Student: The target is a DUF4431 domain-containing protein from Neisseriaceae: MKRLLALLFLCVSLPALAYEYKYGEWVAFTGKLQTMRGGWMAIVLDKPITVVPKPGDDDGIDTPETGVRIMQLAMSSPEHFRQYRQFKGRMARVQCETLFHSHTAHHQTPVLCSVARISAPDRP

The starting binder is a nanobody: QVQLVESGGGVVQPGRSLRLSCAASGSTSSIIIMGWYRQAPGKQRELVASIMVAMGTTNYADSVKGRFTISRDNSKNTMYLQMNSLKPEDTAVYYCYALARIGDEGGKKSSKRYWGQGTQVTVSS

Predicted starting complex, target first:
């Protein structure tokens, strides 16, 4: 009875909020590369993510963000712009050197990816 | 490890200038972003200016645009904040920071934010 109800609740209570990441993490995402209005470059994720400070690193700067679907891409070399152009408007894999939180008007999304590499997407 | 040493704070009258310096040492080739935060009494710490080391891309808080200039001397691993036309509302403790890649102990890469000790800037009318 409890276990049958738990299975029903699990089927009903499984939200799409899947994955928790940390600020400062070396991590890759697959998503659509999209140049937004105003010319800034982004990755659009299929599933929302949550990004939180590492344990002990909460200095009030990198606040927790939930429901992150779009991250502005911060390029670290001229080659990253070339790679972006290769996949612009399509699915790609973006290796982030770090994730960091926006604090200025020039940062268009709450969480940004500092790009290490852009490449073809992993196969589904 | 990255160490940051700030200098150049002080007490000045409105309309005058100050230049802050932040000397970085240690694993400086791992630095991704350097910048300045400030914290005024009763306020949260806020970004003032930042520079992305690889491309030299700068960002500024709206409240300081046109008055403050961030720059970096790559050969000395030193960052500067030129603060012109200072106002009483610029009074704060200014912190240098660096976001740097840390080593991959355990086989995983990561990054960490490092802070200086802060330098007081007081603009007294």
């Amino acid at each position: 009875m409890k276990r049958l109800l738990a299975l029903l609740f699990l089927c009903v209570s499984l939200p799409a909020l899947a994955y928790e990441y940390k600020y400062g993490e070396w991590v890759a995402f697959t998503g659509k590369l999209q140049t937004m209005r105003g010319g800034w470059m982004a990755i659009v994720l299929d599933k929302p993510i949550t990004v939180v400070p590492k344990p002990g690193d909460d200095d009030g700067i990198d606040t927790p963000e939930t429901g992150v679907r779009i991250m502005q891409l911060a390029m670290s070399s001229p080659e990253h712009f070339r790679q972006y152009r290769q996949f612009k408007g399509r699915m790609a894999r973006v290796q982030c050197e770090t994730l960091f939180h926006s604090h200025t008007a020039h940062h268009q999304t709450p969480v940004l990816c500092s790009v290490a590499r852009i490449s073809a997407p992993d196969r589904p | 490890q990255v160490q940051l040493v700030e200098s150049g704070g002080g007490v000045v009258q409105p309309g005058r200038s100050l230049r802050l310096s932040c000397a970085a040492s240690g694993s400086t080739s791992s630095i991704i972003i350097m910048g300045w935060y400030r914290q005024a009494p009763g306020k949260q710490r806020e970004l003032v200016a930042s520079i992305m080391v690889a491309m030299g891309t700068t960002n500024y808080a709206d409240s300081v645009k046109g008055r403050f200039t961030i720059s970096r001397d790559n050969s000395k691993n030193t960052m500067y904040l030129q603060m012109n036309s200072l106002k009483p509302e610029d009074t704060a403790v200014y912190y240098c920071y660096a976001l740097a890649r840390i080593g991959d102990e355990g086989g995983k890469k990561s990054s960490k934010r490092y802070w200086g000790q802060g330098t007081q800037v007081t603009v007294s009318s």

What is the site like?

Tutor: It spans strands bearing target E97, T98 and F100, an acidic loop with D57, D59, I61 and D62, and loops around W26 and S76. Numbering runs sequentially along each chain, not by an antibody scheme. Nothing is assayed; all structures and binding effects are model predictions.

Student: Binder I33 rests on target F100, while S111 hydrogen-bonds to target G24, K54 and T98. Can I33L+S111R out-bind the start?

Tutor: No, it is predicted to fall short. No reliable pose emerges, but arginine may be too bulky for serine's hydrogen-bond network.

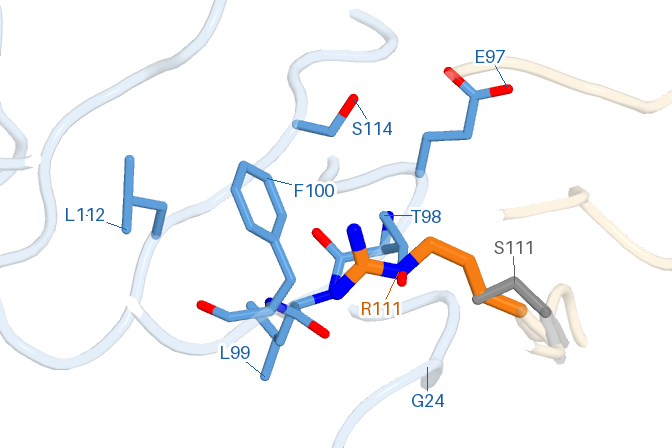
S111R overlaid on the earlier pose near target G24 and T98, with the old side chain gray, the new orange and target residues blue. In every panel, a dashed line is a polar contact in that particular model; the text counts only contacts that most of the models share.

Student: Binder I32 touches target E97, and A54 touches target S76. Does I32K+A54L help or harm?

Tutor: It harms predicted binding. The placement is uncertain; either larger side chain might fit poorly.

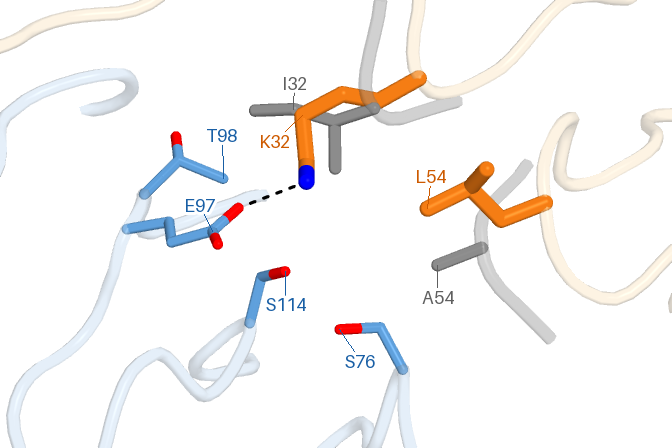
I32K+A54L with target S76, E97 and T98.

Student: Does A54H+S111K, at those positions facing target S76 and G24, change the binder's hold?

Tutor: Yes, it is expected to lose hold, with no dependable pose. Losing serine's hydrogen bonds is again a plausible cause.

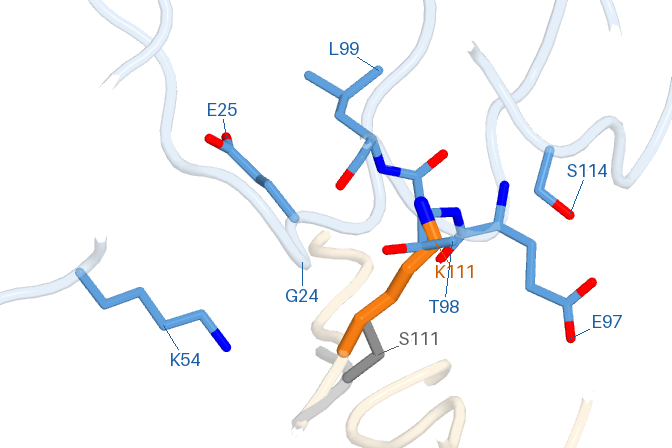
S111K overlaid on the earlier pose near target G24, K54 and T98.

Student: In CDR3, G106 has no steady contact and K109 lies against target W26. Can G106S+K109R beat the start?

Tutor: Yes, in the model it can, and it becomes the reference. S106 has no steady partner either, and R109 stays on target W26. Arginine's flat guanidinium may suit that aromatic ring, though neither mutation is isolated.

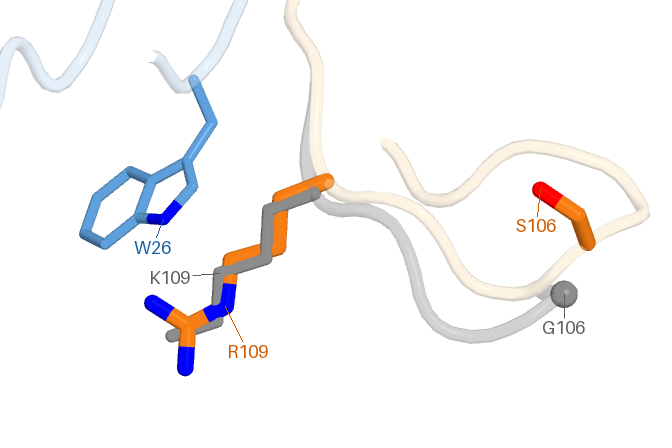
G106S+K109R with target W26.

Student: Binder L99 grazes target T98; R113 salt-bridges target D59 and D62 and touches I61. Does L99R+R113K help or harm?

Tutor: It helps predicted binding and is carried forward. R99 pairs with target D62 and contacts T98, while K113 keeps the old partners and adds target D57. Fuller pairing with the acidic loop may explain the gain.

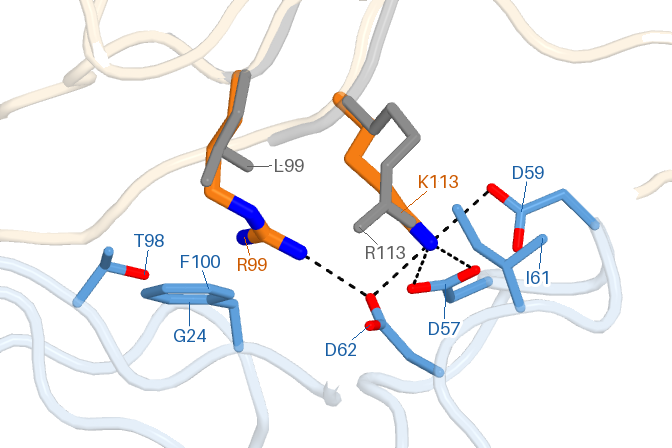
L99R+R113K with target D57, D59, D62 and T98.

Student: In CDR2, M52 meets target F100, and M55 lies along target S76, S77 and P78. Does M52W+M55N hold differently?

Tutor: Yes, its computed hold is far weaker. No pose is trustworthy, but tryptophan may crowd the interface, or short, polar asparagine may forfeit methionine's packing.

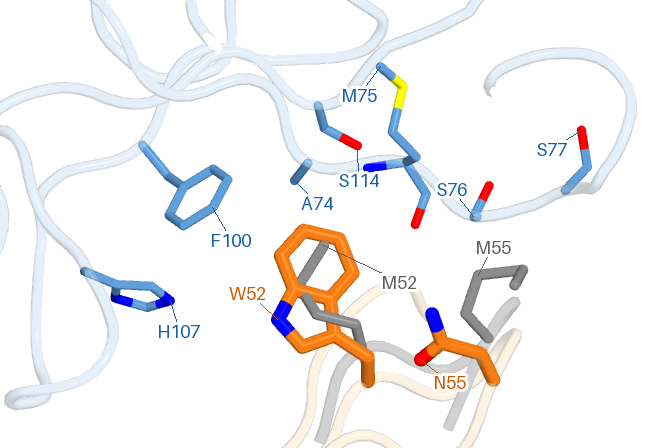
M52W+M55N with target S76, S77 and F100.

Student: Binder I32 contacts target E97, and K108 has no regular partner. Can I32K+K108R out-bind the reference?

Tutor: No, it is predicted to fall far short, without a clear pose. Both I32K candidates lose, suggesting that isoleucine's packing matters more than a possible charge pair with target E97.

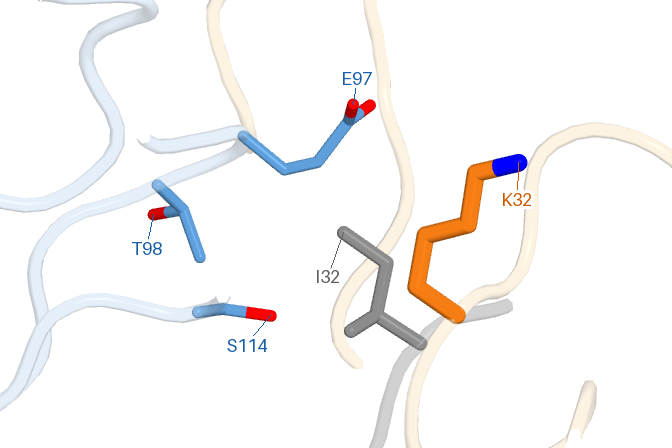
I32K with target E97, T98 and S114.

Student: Binder S50 and G103 lack steady contacts, while A54 touches target S76. Does S50W+A54R+G103R help or harm?

Tutor: It helps in the model, giving a new reference. W50 lies against target F100 and L112, R54 only brushes target S76 and S77, and R103 finds no lasting partner. Tryptophan covering a hydrophobic patch is a likely reason, but the three effects cannot be separated.

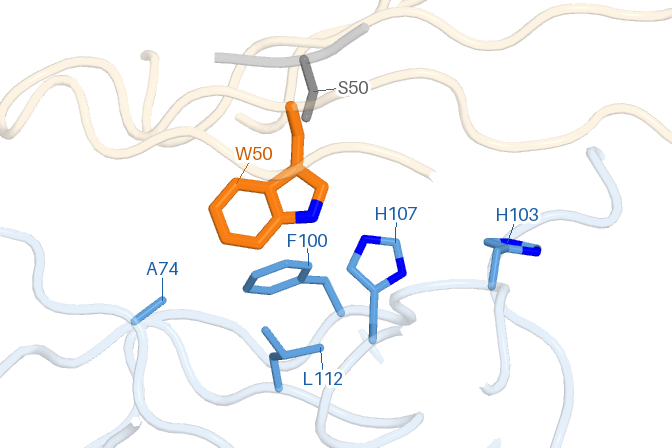
S50W with target F100 and L112.

Student: Binder R99 engages target D62 and F100, and K113 bridges the loop's aspartates. Does reverting them with R99L+K113R alter the hold?

Tutor: Yes, the predicted hold weakens. L99 returns to target T98, and R113 pairs with target D59 and D62 but misses D57. Either lost salt bridge could matter.

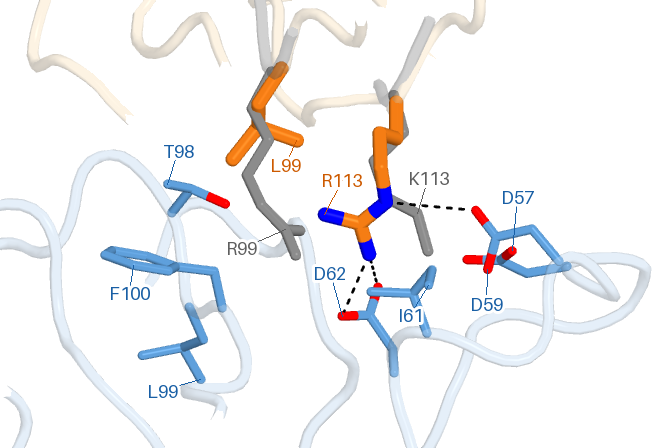
R99L+K113R with target D57, D59, D62 and T98.

Student: R99K+R109Y replaces the arginines on target D62 and W26. Can this candidate out-bind the reference?

Tutor: No, its modelled binding is far worse, and its placement is unresolved. Lysine keeps the charge but may miss arginine's packing on target F100, or tyrosine may sit badly on target W26.

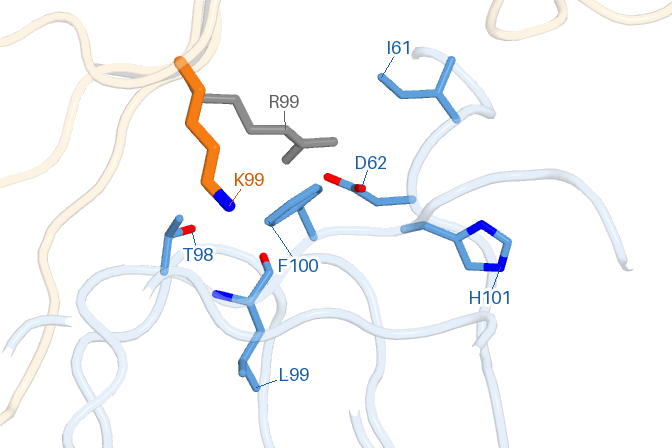
R99K overlaid on the earlier pose near target D62 and F100.

Student: Binder R101 salt-bridges target E97, as R99 does target D62. Tell me plainly whether R99K+R101G helps or harms.

Tutor: It greatly harms predicted binding, leaving no credible pose. Glycine cannot form the bridge and may loosen CDR3, though R99K, shared with the previous candidate, is also suspect.

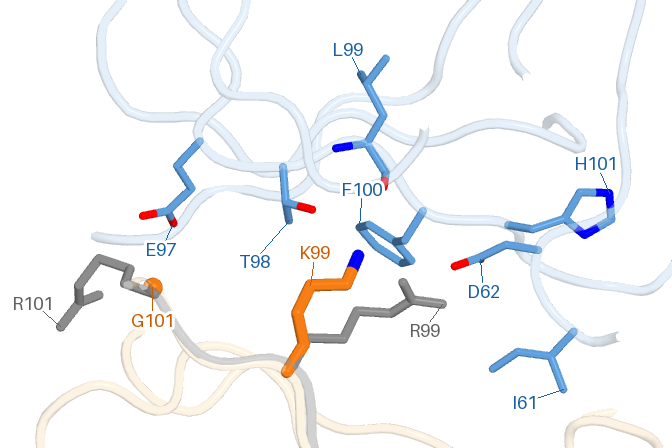
R99K+R101G overlaid on the earlier pose near target D62 and E97.

Student: Binder M52 now touches target A74 and S76, and M55 spans target S76, S77, P78 and F81. Does M52H+M55W change the grip?

Tutor: Yes, it is expected to grip far less well. The pose shifts, neither new residue makes steady contact, and binder I33 and R99 leave target F100. Rigid rings may not fit where flexible methionines do.

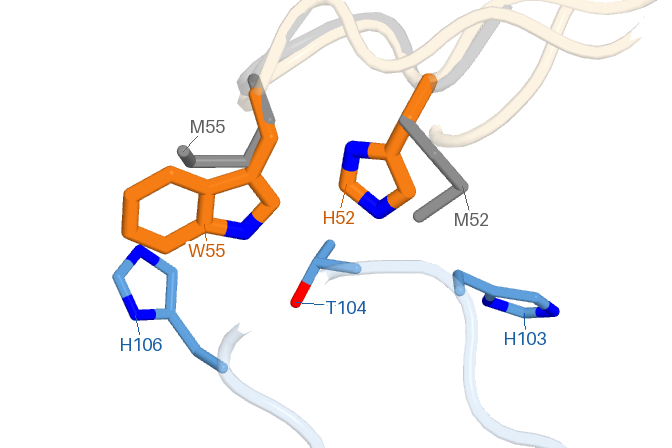
M52H+M55W, with the old binder overlaid on the new pose near target H103, T104 and H106.

Student: Binder R109 sits on target W26, and K113 pairs with target D57, D59 and D62. Can R109K+K113R beat the reference?

Tutor: No, the prediction is weaker binding. K109 still touches target W26, but R113 bridges only target D62. Both K113R candidates lose, suggesting that lysine fits this loop better.

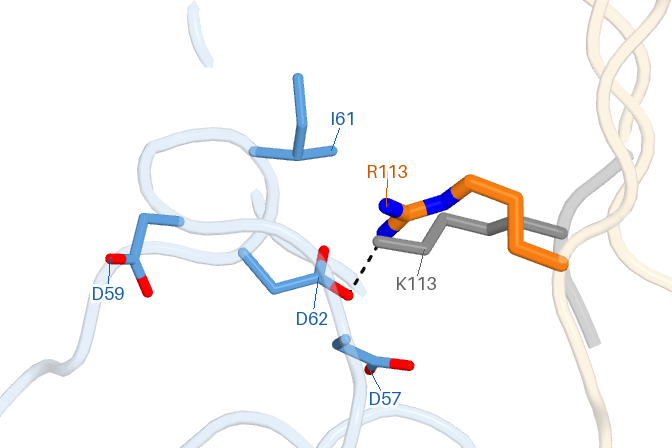
K113R with target D57, D59, I61 and D62.

Student: Binder W50 covers target F100 and L112, R54 skims target S76 and S77, and R109 meets target W26. Does W50S+R54A+R109P help or harm?

Tutor: It harms computed binding severely. A54 and P109 touch target S76 and W26 respectively, but S50 has no steady contact. Lost aromatic packing may be responsible, as may proline constraining CDR3.

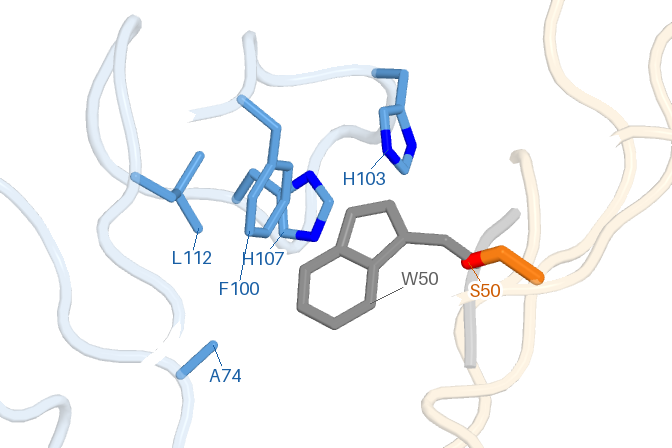
W50S with target F100 and L112.

Student: Binder M52 contacts target A74 and S76, and R99 contacts target D62 and F100. With M52L+R99L, is the hold any different?

Tutor: Yes, it is predicted to hold better and becomes the reference. L52 lightly touches target A74, M75 and F100, and L99 trades the salt bridge for packing on target T98. Binder I32 also reaches that threonine, while framework Y37 and L47 gain contacts with target H103. This resettling may outweigh the lost bridge.

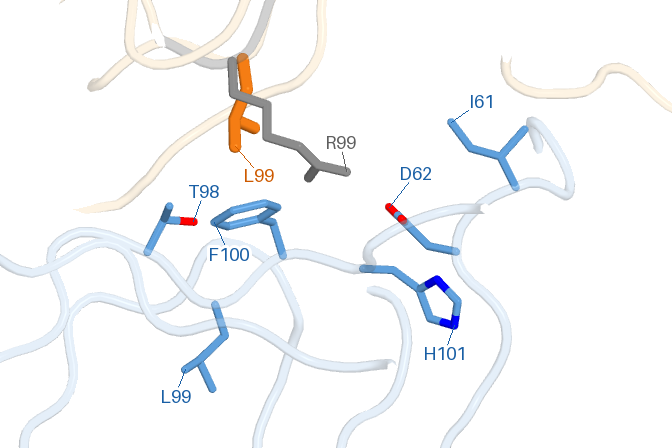
R99L with target D62, T98 and F100.

Student: Which design is best overall?

Tutor: That one, predicted to bind far better than the start. It carries S50W+M52L+A54R+G103R+G106S+K109R+R113K: QVQLVESGGGVVQPGRSLRLSCAASGSTSSIIIMGWYRQAPGKQRELVAWILVRMGTTNYADSVKGRFTISRDNSKNTMYLQMNSLKPEDTAVYYCYALARIRDESGKRSSKKYWGQGTQVTVSS

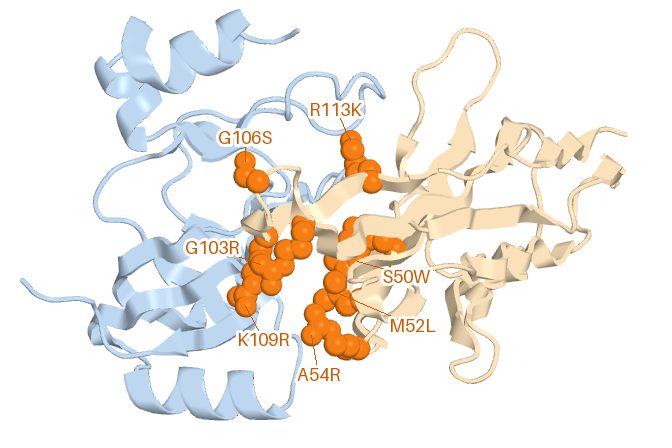
The final complex, with the target pale blue, the binder pale orange and side chains differing from the start as orange spheres.

Student: What does this target want from a binder?

Tutor: The predictions favor tryptophan at binder 50 against target F100, lysine at 113 among the target's aspartates, and arginine at 109 on target W26. They favor keeping aliphatic side chains at binder 32, 33, 52 and 55, along with R101 for target E97, S111 for its hydrogen bonds, and framework Y37, R45 and W115 around target I61. Binder 99 accepts leucine or arginine, depending on accompanying mutations.

They disfavor lysine at binder 32 or 99, rings at 52, long basic residues at 111, glycine at 101, and tyrosine or proline at 109. Every candidate combines mutations, so each single-position preference remains an inference.